# Reshaping a helical minibinder against a bacterial DUF86 protein

The target was a bacterial DUF86 domain-containing protein, possibly a single domain of it.

Target sequence: MLPSLKNDLMYLLNILECIEKIILYSADCAGAEDFFEKNEQMNFNATLNLLTNIGENVGKISKELKQIYSDVDWSLIKSFRNRVVHDYINIDTFMVFDIITNDLKMLRGTIMNIVGIELDKGSFDTEEYEVAKKSFYYRHIKFN

The site was a broad, mostly helical surface. Hydrophobic residues such as L48, V58, F80, V96, L107 and I114 lay among polar and charged ones, including N49, T52, E56 and D103, with a loop around I91 at one end.

The starting binder had 64 residues, with a loop at the N terminus followed by two helices.

Starting sequence: NDDDDANGGGPKAQVRRAIAIVARILSRLAIFLYHQAQNNGGEEGEWYRRLLERTLRALEDVLQ

Co-folded model of the target and the binder:
């Protein structure tokens, strides 16, 4: 089935909203421990969920837009099991903080570029995009 | 044809870049969630396990 280009726009906007929420929830944190403890861990736990949501929305993007081949999915899980015995203790919250401070800005820029390009091509519906800019669901996205 | 701009101009190159970033994010998140699920019991451990399951499923979908 050829997926709707409407759906791809929605998935990309969902990703942008998640990113902006994570940036908001981690604002003014001095480091990983500060972020972990903020608001009785509510911000940290929300961030874990938002990171998963980003992944779920990327996974839903149409094959037409995606065009990526993966060599090995299963070795990732097997390698993870083999390394579980090793020492991730005390560093795990640093790993999450590293993700949100180093990866999300690049992802945001990349997603915004895709949206811009597909709108310019007419592949994404400009009227749907203008409606989304006014939606409460996307209120944290910094639209142009 | 708007693919084959390896320096990031075309939409296919941008999508490949986004997928690479997200796969890295989900892999690291899965490691964290696995350790939390192992180290916590009860409802807290179950919350981490459920989120881990979602995260691994999303990683599979991203890499397909």
């Amino acid at each position: 089935m050829l997926p709707s280009l409407k759906n791809d726009l929605m998935y990309l906007l969902n990703i942008l909203e998640c990113i902006e929420k994570i940036i908001l929830y981690s604002a003014d944190c001095a480091g990983a421990e500060d972020f972990f403890e903020k608001n009785e861990q509510m911000n940290f736990n929300a961030t874990l969920n938002l990171l998963t949501n980003i992944g779920e929305n990327v996974g839903k993007i149409s094959k037409e837009l995606k065009q990526i081949y993966s060599d090995v999915d299963w070795s990732l899980i097997k390698s993870f099991r083999n390394r579980v015995v090793h020492d991730y203790i005390n560093i795990d919250t640093f790993m999450v903080f590293d993700i949100i401070t180093n990866d999300l800005k690049m992802l945001r820029g990349t997603i915004m570029n895709i949206v811009g390009i597909e709108l310019d091509k007419g592949s994404f519906d400009t009227e749907e995009y203008e409606v989304a800019k006014k939606s409460f669901y996307y209120r944290h996205i910094k639209f142009n | 044809n708007d693919d084959d701009d390896a320096n990031g101009g075309g939409p296919k190159a941008q999508v490949r870049r986004a997928i690479a970033i997200v796969a890295r994010i989900l892999s690291r998140l899965a490691i964290f969630l696995y350790h939390q699920a192992q180290n916590n019991g009860g409802e807290e451990g179950e919350w981490y396990r459920r989120l881990l399951e979602r995260t691994l499923r999303a990683l599979e979908d991203v890499l397909q």

All structures and outcomes here were computed, with binding judged from models of the complex, and none was measured. Each mutant was built on, and compared with, the best design so far, called the working design. Substitutions always refer to the binder.

## Mutant 1: D3K, V22I, L63I

D3, in the opening loop, had no stable contact. V22, in helix 1, packed against target V58 and L107, and L63, in helix 2, grazed target D73. The combination was predicted to be detrimental and was dropped. I22 added target I54, I63 reached target V72, and K3 stayed free. These added contacts did not explain the loss.

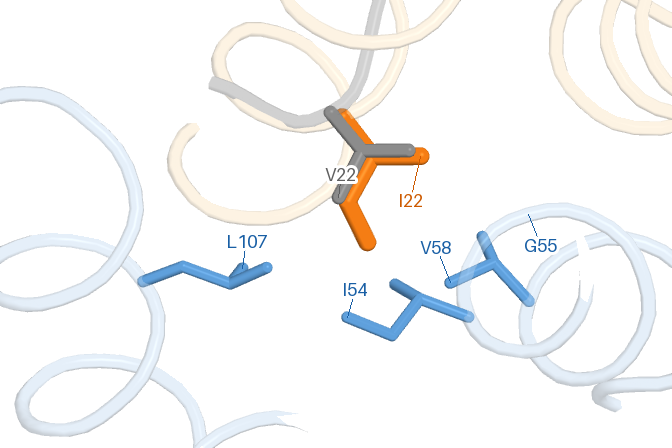
V22I beside target I54, G55, V58 and L107, with the old side chain gray, the new one orange and target residues blue. Here and below, any dashes link polar atoms that lie close in one sampled model; the text follows the consensus of the predictions, so the two can differ.

## Mutant 2: R24H

R24, in helix 1, formed a salt bridge with target D103. Histidine made for an essentially unchanged binder in the prediction, so arginine stayed. H24 gave up the bridge and lay against target F80. Either the ring contact compensated or the bridge mattered little, perhaps because binder R28 also paired with D103.

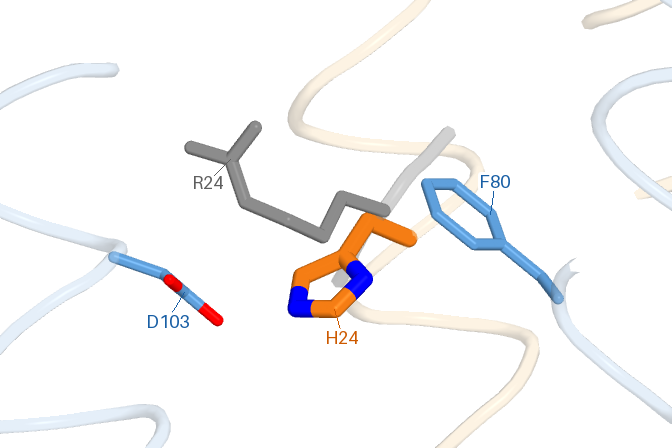
R24H with target F80 and D103.

## Mutant 3: F32H, R54Y

F32, in helix 1, sat among target F44, L48, D92, T93 and V96. R54, in helix 2, hydrogen-bonded to target N49 and N53, rested on T52 and paired with E56. This form was predicted to grip far less tightly and was discarded. It had no reliable docked position, so new contacts could not be read. A polar ring in a largely greasy pocket and the loss of arginine's charge were both plausible causes.

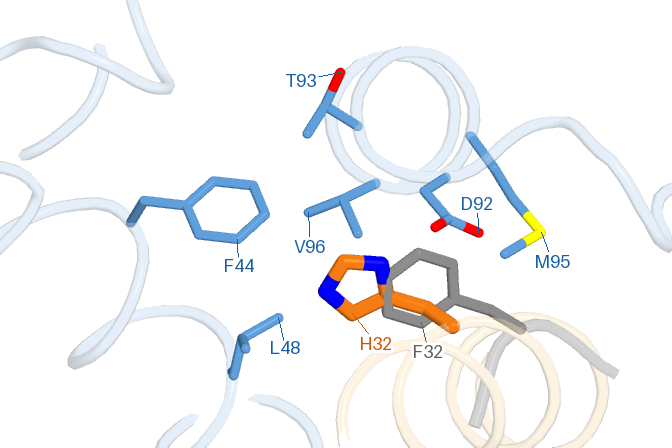
F32H with target F44, L48, D92, T93, M95 and V96.

## Mutant 4: K12R, S27M, N39Q

All three lay in helix 1. K12 rested on target Q67, S27 only brushed target L76, and N39 had no lasting partner. Following these substitutions, the binder was expected to bind more tightly, and it became the working design.

R12 still lay on Q67, Q39 remained free, and M27 packed against target F80. Binder I31 and H35 also picked up target I91. Flexible, nonpolar methionine suits an aromatic face and may have helped, but it was never tested alone.

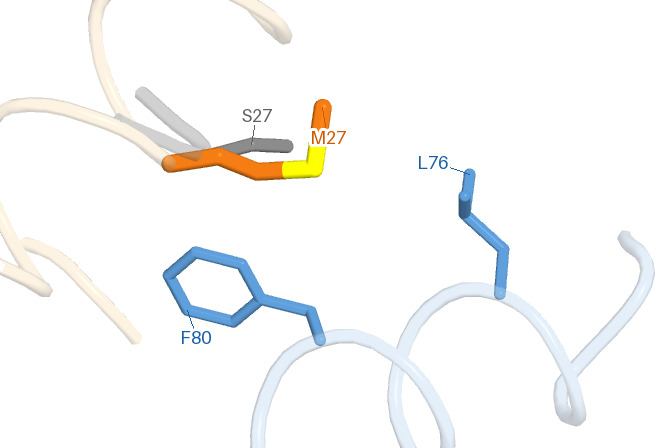
S27M with target L76 and F80.

## Mutant 5: I31A, Q38R

In helix 1, I31 touched target F80, V84, Y88, I91 and M95, while Q38 held no contact. The pair was computed to be beneficial, and both were carried forward. A31 kept only I91, R38 had no steady partner, and binder L56 gained target R81. Trimming isoleucine may have let the helices settle differently, although the contacts offered no clear explanation.

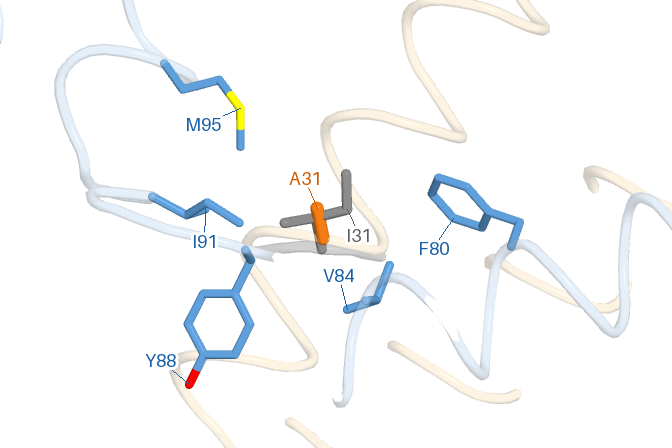
I31A with target F80, V84, Y88, I91 and M95.

## Mutant 6: A6S

A6 lay in the opening loop, without a stable target contact. Serine gave about the same predicted binding and was not adopted. S6 found no partner either, as might be expected of a small change outside the interface. Binder L56 lost its contact with target R81 at no evident cost.

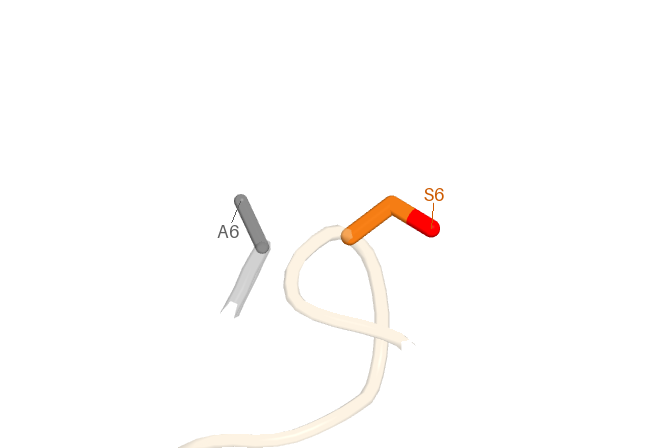
A6S, with no target residue near enough to be drawn.

## Mutant 7: A18R, F32L, Y34F

These were all in helix 1. A18 lightly touched target L107, T110, I111 and I114. F32 filled its pocket, which by then included target I91, and Y34 rested on target V85. The modelled grip was far weaker, and the mutant was rejected.

R18 lay on T110 and F34 moved to target Y88. L32 kept target I91, D92 and V96 but lost F44, L48 and T93. Binder Q14 and V15 also lost partners, while V15 and I19 gained target Y69. A bulky, charged residue at 18 may have displaced the helix, and leucine probably underfilled the pocket.

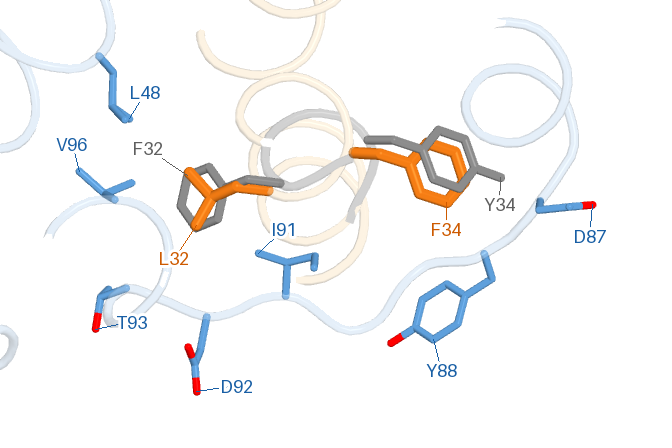
F32L and Y34F with target L48, D87, Y88, I91, D92, T93 and V96.

## Mutant 8: A31I, H35N, R57S

A31 and H35, in helix 1, both leaned on target I91, whereas R57, in helix 2, had no regular partner. With these substitutions, binding was expected to be far weaker, and none was kept. I31 touched target F80 and I91, N35 hydrogen-bonded to the backbone of target I89, and S57 was free. Binder L56 lost target R81. Little here explained so large a drop, though asparagine and serine both favor helices less than the residues they replaced.

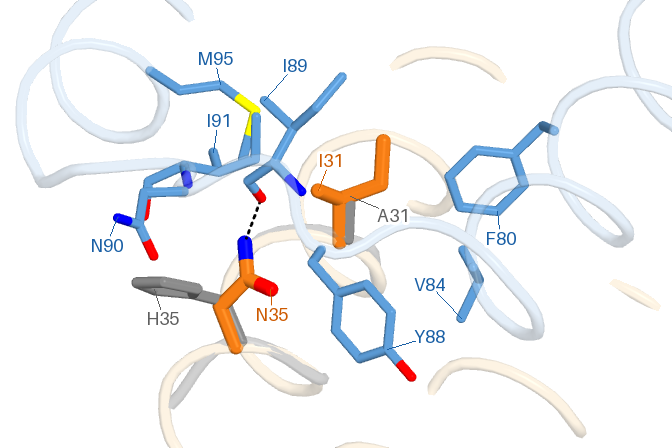
A31I and H35N with target F80, V84, Y88, I89, N90, I91 and M95.

## Mutant 9: A58E

A58, in helix 2, lay against target G55 and E56. Glutamate was predicted to be detrimental, so alanine remained. E58 added target T52 but put its negative charge close to E56. Binder R54 lost its hydrogen bond to target N49 and made one to T52, while binder L29 and L51 each lost a contact. Extra bulk at this close approach, compounded by repulsion, probably disturbed the neighboring polar network.

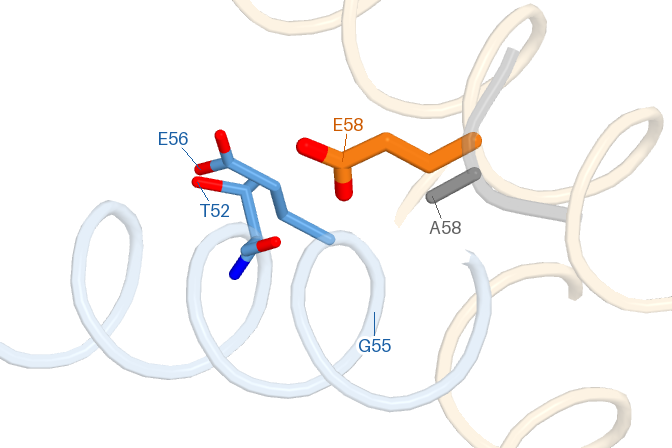
A58E with target T52, G55 and E56.

## Mutant 10: I21M, E60D

I21, in helix 1, packed on target M106 and L107, and E60, in helix 2, had no persistent contact. The pair made for a comparable binder in the model and was left behind. M21 kept both partners and reached target T110, while D60 stayed unengaged. This hydrophobic patch seemed to accept either nonpolar shape.

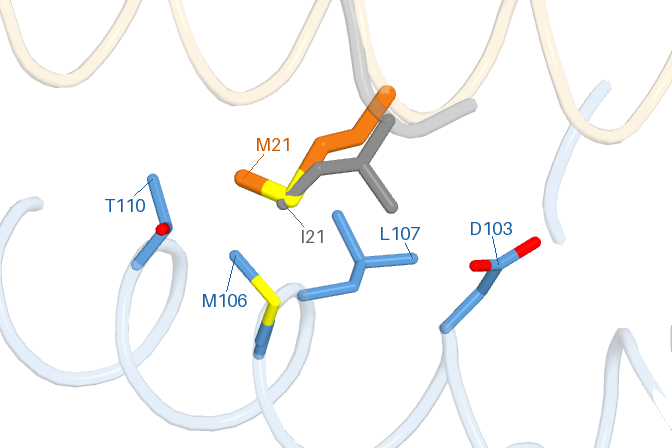
I21M with target D103, M106, L107 and T110.

## Mutant 11: L52G

L52, in helix 2, made no stable contact with the target. The glycine form was predicted to grip more tightly and became the working design. G52 made no contact either, but binder L59 gained target F80 and binder H35 lost target I91. Glycine usually destabilizes a helix, so this was surprising. The effect was presumably indirect, perhaps a small shift in how helix 2 sat.

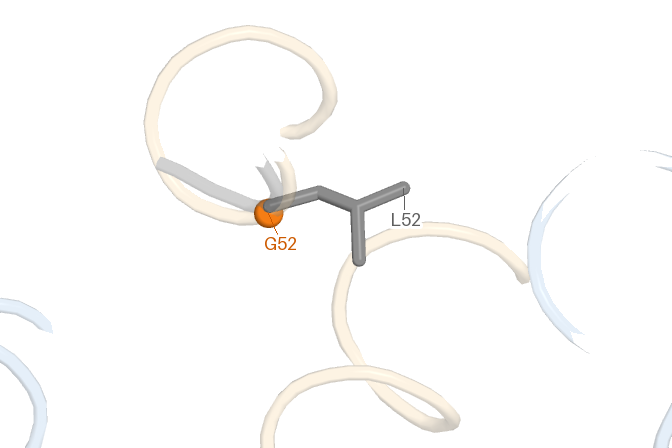
L52G, with no target residue close enough to appear.

## Mutant 12: A31I, W47P, D61S

A31, in helix 1, touched target I89 and I91. In helix 2, W47 lay on target N45 and L48, and D61 met target G59 and made a backbone hydrogen bond with K66. After these substitutions, expected binding was about the same, and the working design stood.

I31 touched target F80 and I89, P47 lost tryptophan's contacts, and S61 kept the K66 bond and added one to the backbone of G59. Binder E53 gained a salt bridge to target R81, while binder R28 lost its bridge to target D103. Gains may have offset losses. Isoleucine at 31 was tolerable here, so it could not simply be blamed for mutant 8.

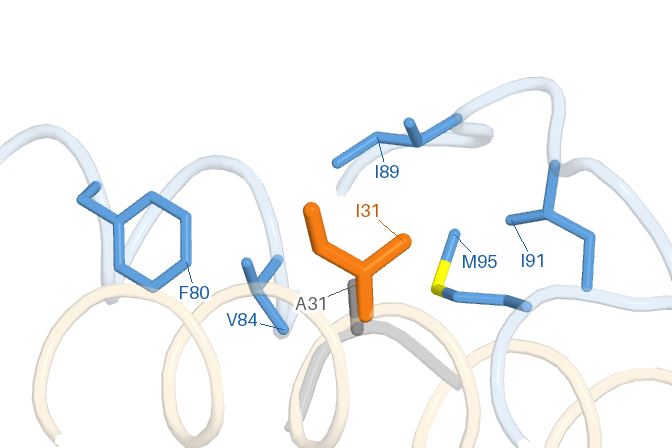
A31I with target F80, V84, I89, I91 and M95.

## Mutant 13: Q14A

Q14, early in helix 1, lay across target T110, N113 and I114. The substitution was computed to be inconsequential and was not retained. A14 kept only I114, suggesting that the outer part of the glutamine contributed little.

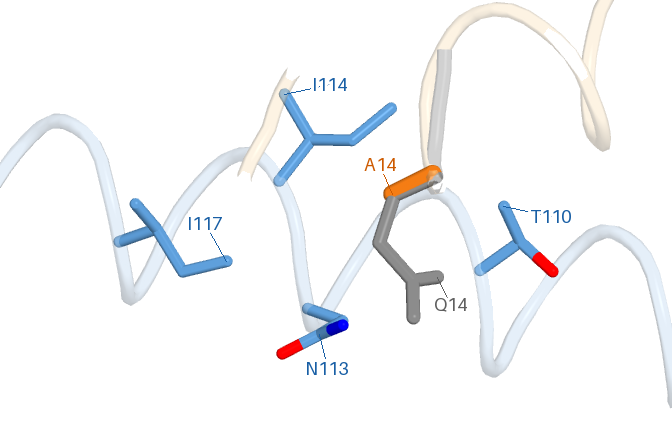
Q14A with target T110, N113, I114 and I117.

## Mutant 14: A18W, T55L

A18, in helix 1, just reached target L107, T110, I111 and I114, and T55, in helix 2, hydrogen-bonded to target T52. The pair made for a far worse predicted binder and was dropped.

W18 contacted target V58, I61, Y69, T110 and I114, but binder P11, R12 and Q14 each lost a partner. As with arginine at 18, binder V15 gained target Y69, suggesting that bulk here pushed the start of the helix aside. L55 still touched T52 but could not hydrogen-bond through its side chain, another possible cost.

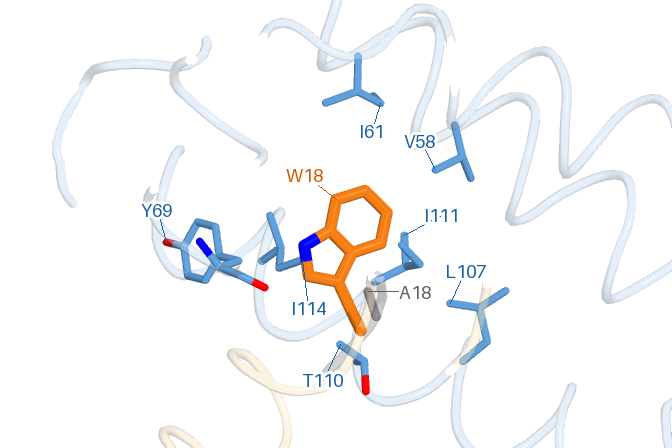
A18W with target V58, I61, Y69, L107, T110, I111 and I114.

## Mutant 15: Q14S

Q14 of helix 1, resting on target T110, N113 and I114, was this time replaced by serine. This form was predicted to grip about as tightly, and glutamine stayed. S14 hydrogen-bonded to N113 and kept I114. Together with the alanine result, this suggested a permissive edge position where a new hydrogen bond earned little.

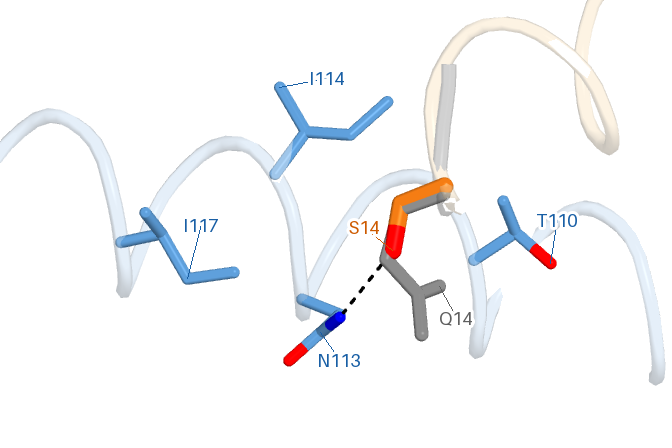
Q14S with target T110, N113, I114 and I117.

## Mutant 16: L33M, R54L, L56V

L33, in helix 1, skimmed target L48 and T52. In helix 2, R54 engaged target N49, T52, N53 and E56, and L56 packed on target F80 and R81. Following the three substitutions, modelled binding was far weaker, and they were discarded.

M33 settled on L48, but L54 only grazed T52 and V56 lost both partners. Binder L29 and L51 also shed contacts. Leucine could replace neither arginine's hydrogen bonds nor its salt bridge, a likely cause consistent with mutant 3, although the shorter valine may have contributed.

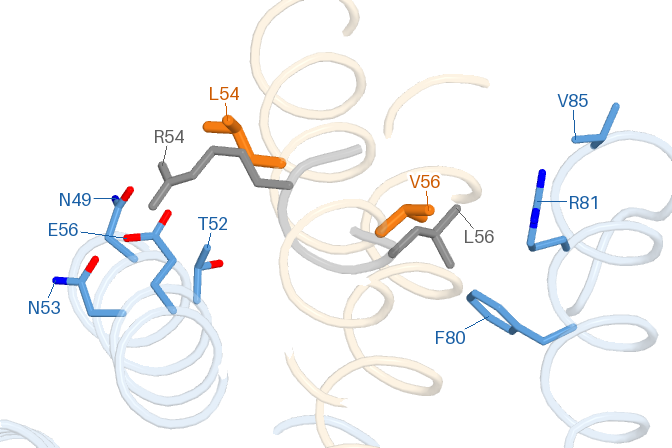
R54L and L56V with target N49, T52, N53, E56, F80, R81 and V85.

## Mutant 17: R38M, A58N

R38, late in helix 1, by then hydrogen-bonded to the backbone of target V84 and lay on target D87. A58, in helix 2, faced target G55 and E56. The pair was predicted to be strongly detrimental and was rejected.

M38 lost the hydrogen bond and moved to target Y88. N58 bonded to the backbone of target T52, yet binder L51 and R54 both lost target N49, as they had with glutamate. Since asparagine is neutral, size seemed the shared problem at 58, though the loss of R38 may also have counted.

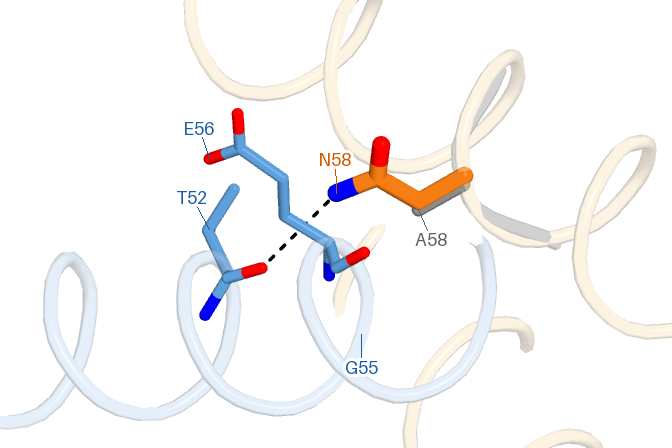
A58N with target T52, G55 and E56.

## The final design

The best design was mutant 11, carrying K12R, S27M, I31A, Q38R, N39Q and L52G. Its modelled interface was confident, and it was predicted to bind far better than the start.

Final sequence: NDDDDANGGGPRAQVRRAIAIVARILMRLAAFLYHQARQNGGEEGEWYRRLGERTLRALEDVLQ

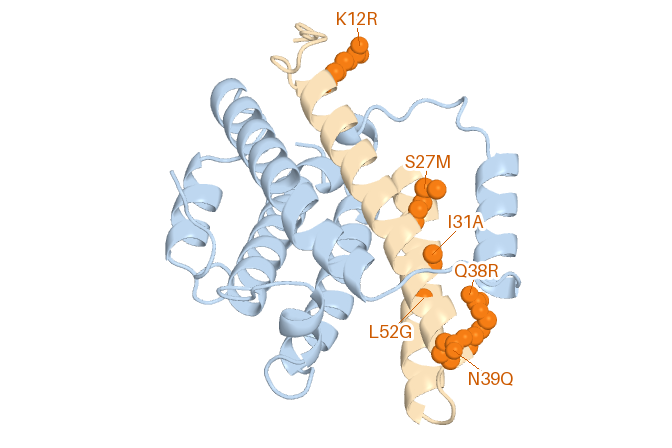
The whole final complex, with the target pale blue, the binder pale orange and side chains that differ from the start as orange spheres.

## What the target wants

The predictions favored a long nonpolar face on helix 1, with binder V15, I21, V22, I25 and L29 along the target's helices and F32 filling the pocket around target F44, L48 and V96. Target F80 gathered binder M27, L56 and L59. The polar patch of target N49, N53 and E56 appeared to want arginine at binder 54, with T55 bonding to target T52 beside it. Binder R24 and R28 matched target D98 and D103, though R24 was replaceable. Binder positions 14 and 21 also tolerated change, and glycine at 52 helped without touching the target.

The predictions also favored alanine at the close approaches of binder positions 18 and 58. The changes to avoid were bulk at either, negative charge beside target E56, a smaller or more polar residue at 32, and loss of the arginine at 54. Only the warning about glutamate at 58 rested on a single substitution, with the others inferred from combinations.